# Editing a minibinder against an antitoxin domain

The target was an antitoxin Xre/MbcA/ParS-like toxin-binding domain-containing protein from Paraburkholderia, possibly just one domain of it. The binder was a helical miniprotein of 86 residues.

Target sequence: MAGLENYYAGDESWDNLEKLALKEYKDVPEVREISARLGENLGLACVIYATIGCGGAEWLDQKVPVLDDLRPLDCINDPVLIKRLREALMRFPV

Starting binder: MRLLLRIMRRVLEEYSDEELRRAYERFRRIYEIIRRGRGYGEDSREVYREMREIMEEMLELLRNMDSPDVEMVIELIDFLLDRMSR

The two are predicted to dock like this:
Amino acid sequence: MAGLENYYAGDESWDNLEKLALKEYKDVPEVREISARLGENLGLACVIYATIGCGGAEWLDQKVPVLDDLRPLDCINDPVLIKRLREALMRFPV
Amino acid sequence: MRLLLRIMRRVLEEYSDEELRRAYERFRRIYEIIRRGRGYGEDSREVYREMREIMEEMLELLRNMDSPDVEMVIELIDFLLDRMSR
């Protein structure tokens, strides 16, 4: 299986993107909702909002082809699948 | 969401620079093409090449400006260019 997690660019790249998304979006109301649904992960919530925009909370329950039809919520509690989600987000035009 | 475009709008409100505004508008048009999924196929290489060129031009125009928003734009462009070099 050639999932995106095998192409993960690494934590440094993720942290750089997360930092920028946090600065811009940490106070947006929908981001708070996304963070709560992720188990209080504000950084990931900000990156999701930066990528998806309005409707990002609904996106968490949707099967996503690039995640091999997993939902974003299916990825957050598995150390391999979180890398798949992070890489997918880093490949979107930010 | 277009984080770069959002922050660039604030930079353009802070710095009245016509060349930067034109580069921003060119980037916005290219980004709309990519966002709508038109960046696949053989023409996609030309679109991404043009986007890279515009971002490099924006870096040149921004190098003598100094504000928190400019710093964020530069960091985001560096991130995007690094992703595109793979």

The site centered on a target helix offering both hydrophobic side chains (L17, L20, Y25) and charged ones (K19, K23, E24). Beside it lay the target's C-terminal stretch, including E87, M90 and R91. The binder met this surface mainly through L3, R6 and R10 on helix 1, and M72, E75, L76, F79 and R83 on helix 4.

Every structure and binding change described here was computed, not measured. Each round edited the best design so far, called the baseline, and was judged against it.

## Round 1: F79M and R83E

Together, F79M and R83E produced far weaker predicted binding. On helix 4, F79 had rested against target S13, L17 and M90, while R83 had formed a salt bridge with target E87. The edited binder could not be placed reliably. Losing the aromatic ring or putting an acid beside E87 could each have hurt, and the pair was dropped.

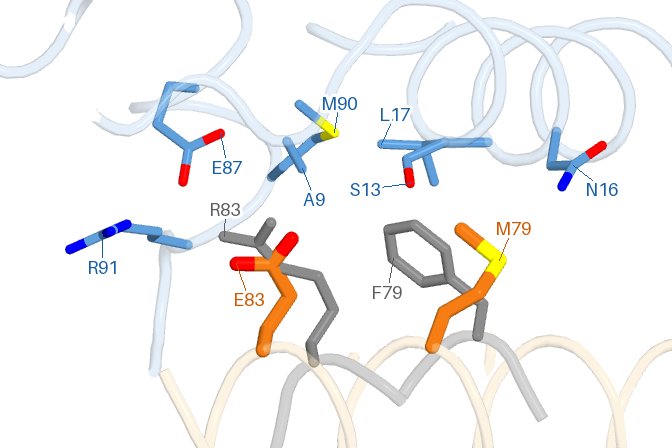
F79M and R83E near target L17, E87, M90 and R91, with old side chains in gray, new ones in orange and target residues in blue. Only one of the repeated predictions is pictured each time, with dashes for its possible hydrogen bonds; some don't hold up in repeat predictions, and the text doesn't count them.

## Round 2: R10K

As a result of R10K, much of the predicted affinity was lost. R10, on helix 1, had paired with target E24, and the lysine version had no dependable bound structure. Lysine keeps the positive charge, so arginine's longer reach or broader hydrogen-bonding group may have mattered here. The baseline stood.

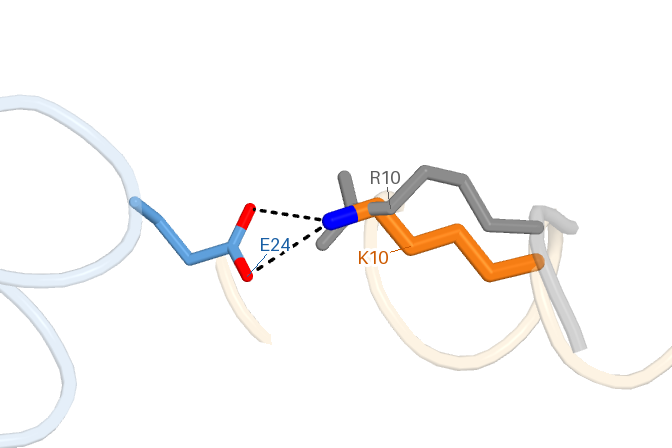
R10K beside target E24.

## Round 3: R10N

Applied to the baseline, R10N strongly disfavored binding in the model. Asparagine is short and neutral, so it could not reproduce the salt bridge to target E24. That was a plausible cause, though no trustworthy complex emerged to confirm it. Arginine stayed.

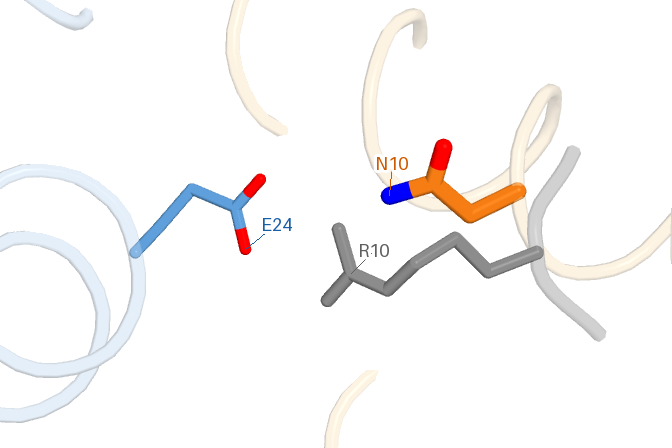
R10N beside target E24.

## Round 4: L3F

With L3F in place, the baseline was outperformed in predicted binding. Near the start of helix 1, leucine had touched target L20, E24 and Y25. Phenylalanine kept these neighbors and also reached A21 and A50, suggesting that its larger ring filled this mostly nonpolar patch more completely.

Binder R2 also settled against target A50, and binder I7 against target E24, while binder M72 left target L20. L3F was carried forward.

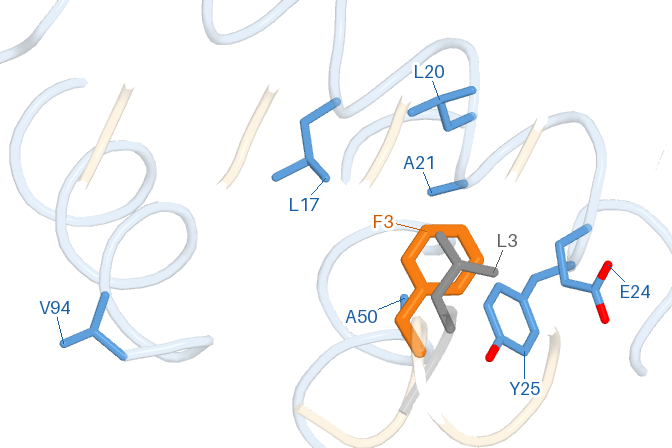
L3F among target L20, A21, E24, Y25 and A50.

## Round 5: M84L

Benchmarked against the new baseline, M84L ranked about equally for predicted binding. Neither side chain at this helix 4 position held a consistent contact with the target, which fit the quiet result. Binder Y31 picked up target P93 without evident benefit, and the edit was not kept.

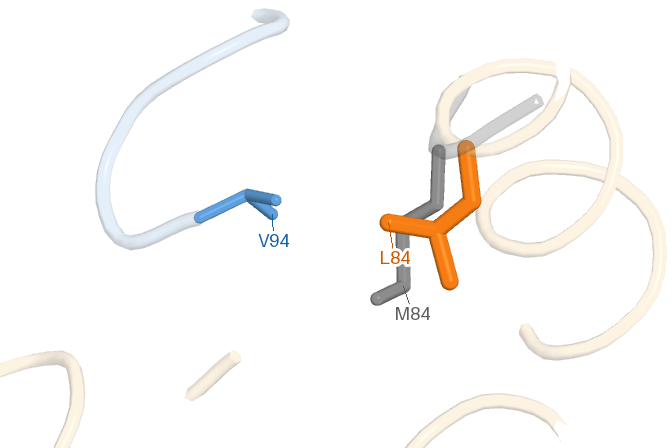
M84L near target V94.

## Round 6: I7H and F79H

The computed verdict on I7H with F79H was strongly affinity-reducing. On helix 1, I7 had leaned on target E24, while F79 had covered target S13, L17 and M90. With both changed, the binder's placement became uncertain. More polar histidines may have weakened the packing, but neither edit could be blamed alone. Both were discarded.

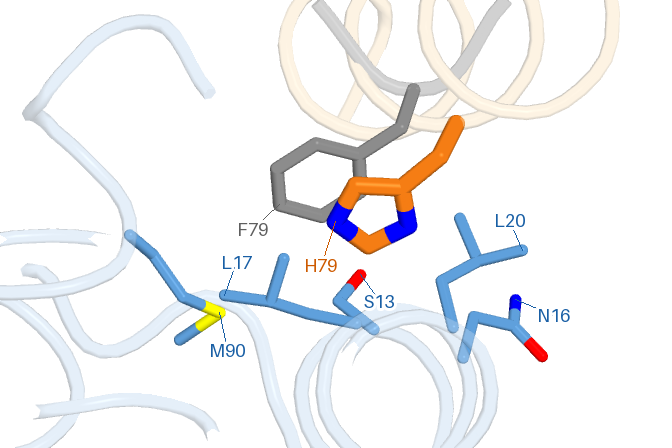
F79H near target S13, L17, L20 and M90.

## Round 7: R83M

R83M produced tighter predicted binding. On helix 4, arginine had bridged to target E87 and touched M90, but it also sat near the target's positively charged R91. Methionine gave up the salt bridge, kept M90 and added target A9.

Relief from repulsion, along with extra nonpolar packing, probably outweighed the lost charge pair. A salt bridge has to be judged together with the charges around it. R83M joined the baseline.

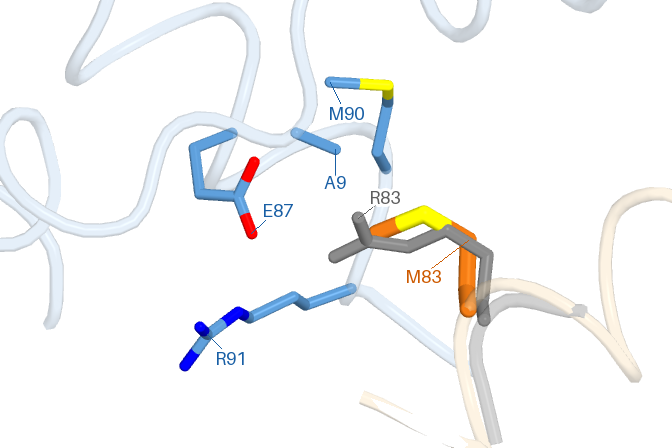
R83M among target A9, E87, M90 and R91.

## Round 8: L61I

As a result of L61I, predicted affinity fell sharply. Position 61 lay on helix 3, and neither residue there engaged the target steadily. Binder R2 lost target G53 and binder M72 regained target L20, but these small shifts did not explain so large a drop. Isoleucine branches close to the backbone and might have disturbed the binder's own fold. Leucine was retained.

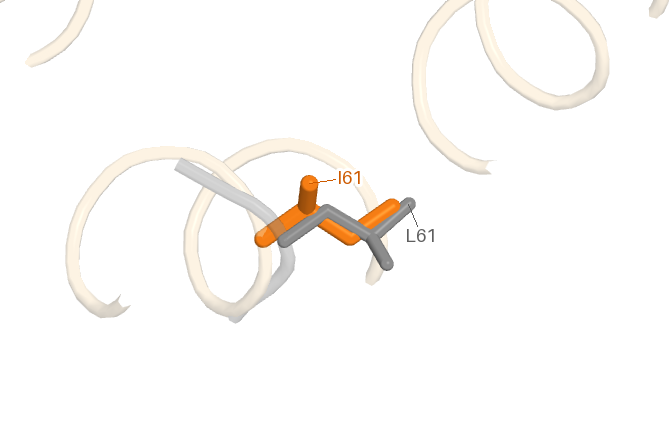
L61I, with no target residue near enough to be drawn.

## Round 9: R35E and M83L

Applied together, R35E and M83L disfavored modelled binding. Position 35, on helix 2, had no stable target contact before or after. At 83, leucine still met target M90 but no longer reached A9.

The binder also shifted. Its F3 gained contact with target L17 and a backbone hydrogen bond to target A50, and its M1 met target F92. However, binder R6 lost its salt bridge to target E24 and its contact with Y25, and binder R2 left target G53. Either edit could have driven the shift, and neither was kept.

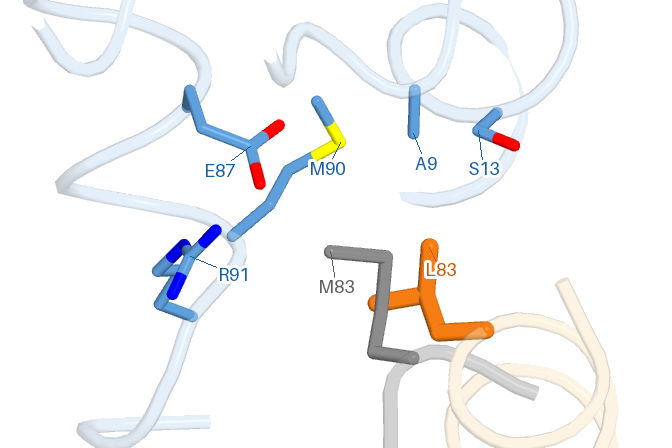
M83L near target A9, E87, M90 and R91.

## Round 10: R10K

When R10K was tried on the updated baseline, that baseline remained the better predicted binder. Lysine did preserve the salt bridge to target E24. Elsewhere, binder M1 traded target P93 for F92, and binder F3 and M72 gained target L17 and L20, respectively. These contacts gave no clear reason for the decline. The edit was dropped.

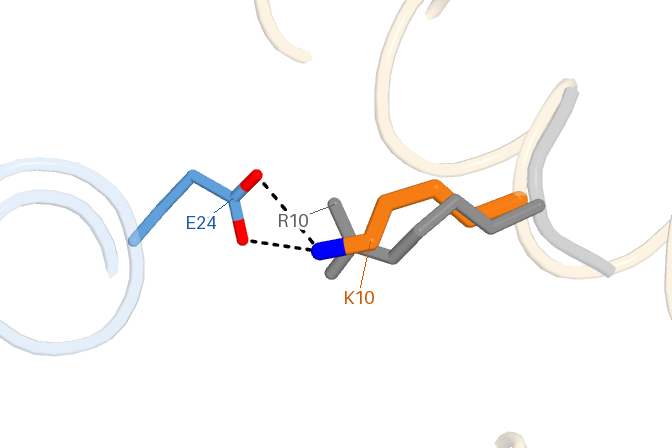
R10K next to target E24.

## Round 11: R10Y

Against the baseline, R10Y ranked far lower for predicted binding. No reliable bound arrangement was found. Like asparagine, tyrosine had no positive charge to offer target E24, suggesting that a neutral side chain, small or large, was a poor substitute. The baseline was unchanged.

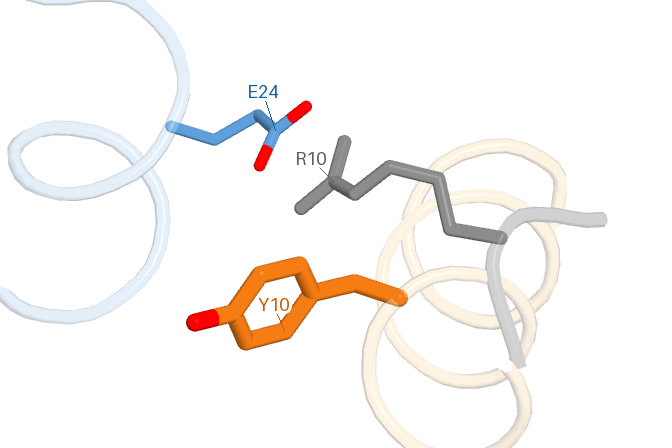
R10Y next to target E24.

## Round 12: R35K and F79H

The prediction for R35K with F79H was roughly affinity-neutral. Position 35 still made no lasting target contact. Histidine at 79 lost target S13 but stayed against L17 and M90, so another flat ring seemed able to do much of phenylalanine's job. This cast some suspicion on I7H in round 6, although the baseline had changed since then. The pair was not adopted.

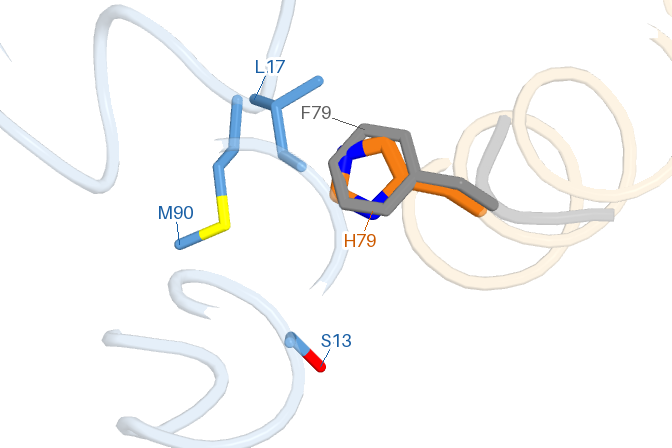
F79H beside target S13, L17 and M90.

## Round 13: R6V

R6V produced weaker predicted binding. On helix 1, arginine had lain along target E24 and Y25 and formed a salt bridge with E24. Valine only grazed Y25, and renewed contact between binder M72 and target L20 did not compensate. A short, nonpolar side chain probably had too little to offer the glutamate. The edit was set aside.

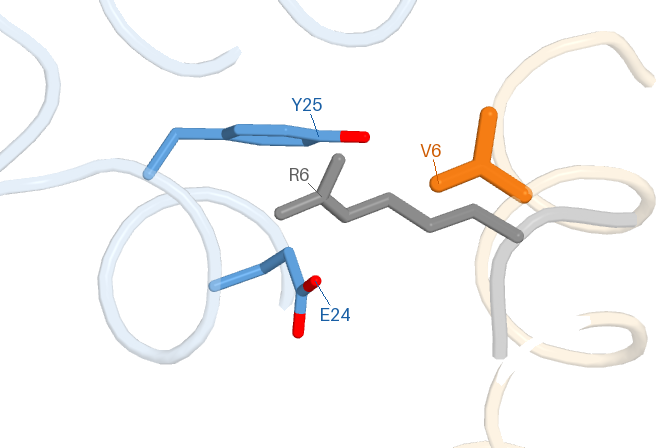
R6V beside target E24 and Y25.

## Round 14: R6H and L80H

With R6H and L80H in place, the baseline was surpassed in predicted binding. H6 replaced arginine's salt bridge and packing with a hydrogen bond to target E24. On helix 4, L80 had made no regular target contact, whereas H80 just brushed target F92.

Unlike valine, histidine at 6 kept a polar link to E24, which may have been enough. Neither edit was tested alone, so the gain belonged to the pair. Both were carried forward.

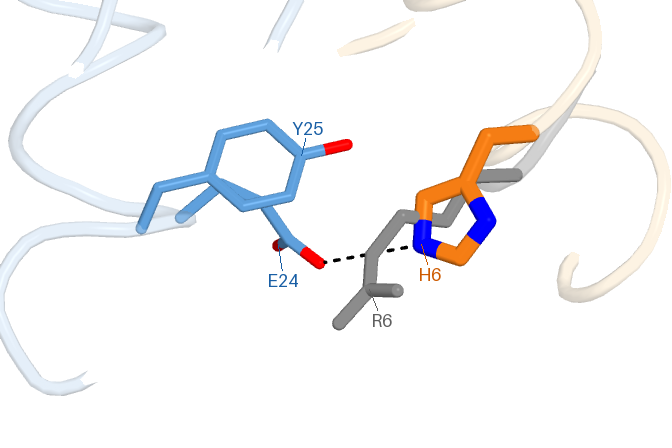
R6H beside target E24 and Y25.

## Round 15: R10K

Benchmarked against this baseline, R10K ranked about equally for modelled binding. Both side chains formed the salt bridge to target E24. The same edit had now been very costly, plainly costly and neutral, suggesting that dependence on arginine eased as the rest of the design improved. With nothing gained, R10 stayed.

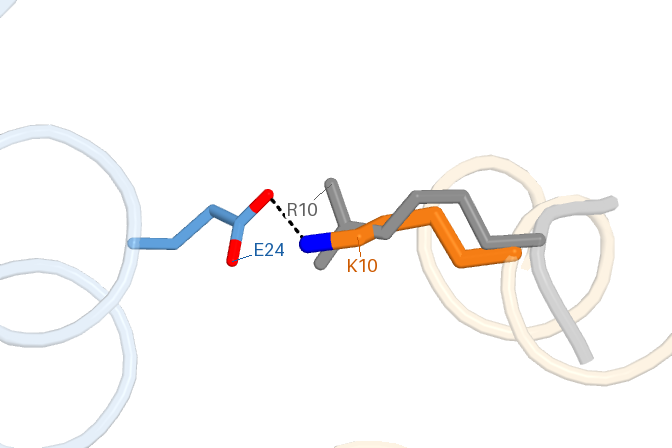
R10K alongside target E24.

## Round 16: D82F

The computed verdict on D82F was essentially affinity-neutral. Near the end of helix 4, aspartate had only skimmed target S13, and phenylalanine only skimmed A9 and S13, probably burying too little surface to help. Binder R86 exchanged hydrogen bonds to target S13 and the A9 backbone for one to the target's Y7 backbone. It also gained a salt bridge to target E87 while approaching the like-charged R91. The edit was not kept.

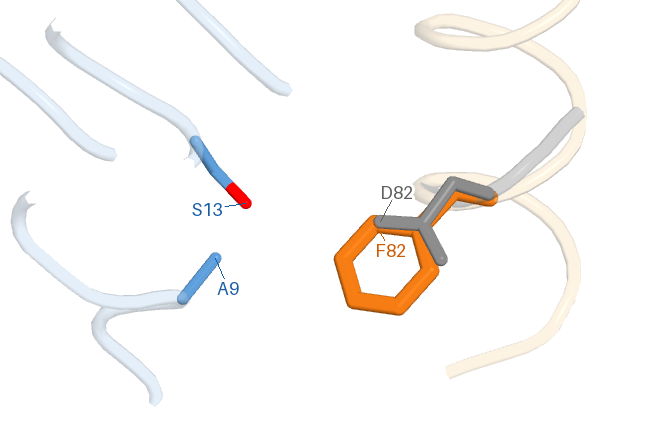
D82F near target A9 and S13.

## The best design

The round 14 design was the best overall. It carried L3F, R6H, L80H and R83M, and its predicted binding was far better than the starting design's, with a confidently modelled interface.

Final binder: MRFLLHIMRRVLEEYSDEELRRAYERFRRIYEIIRRGRGYGEDSREVYREMREIMEEMLELLRNMDSPDVEMVIELIDFHLDMMSR

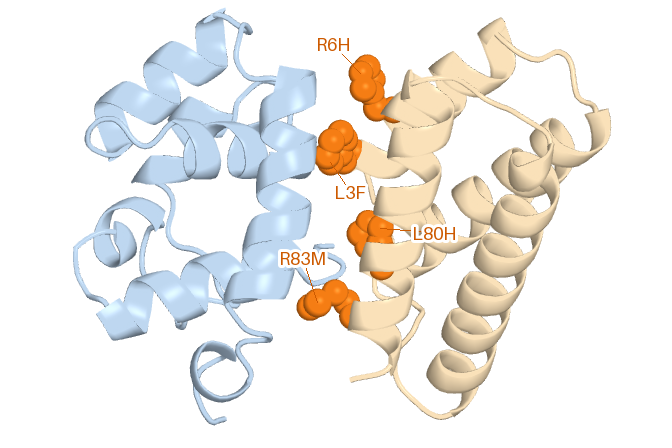
The whole final complex, with the target in pale blue, the binder in pale orange and side chains that differ from the start as orange spheres.

## What this target wants from a binder

On helix 1, the predictions favored an aromatic ring at position 3, where phenylalanine ended up against target L17, L20, A21, E24, Y25 and A50. They also favored surrounding target E24 with a hydrogen-bonding side chain at 6, nonpolar packing at 7 and a positive charge at 10, most dependably arginine.

On helix 4, they favored a ring at 79 over target L17 and M90, and an uncharged, flexible methionine at 83 reaching target A9 and M90. Histidine at 80 was supported only in combination with H6. Binder M72, E75 and L76 covered target K19, L20 and K23, with E75 pairing with K19, although these positions were never edited.

The predictions argued against neutral residues at 10, a short nonpolar residue at 6 and a positive charge at 83 beside target R91. They also advised care away from the interface, where even the conservative L61I carried a large predicted cost.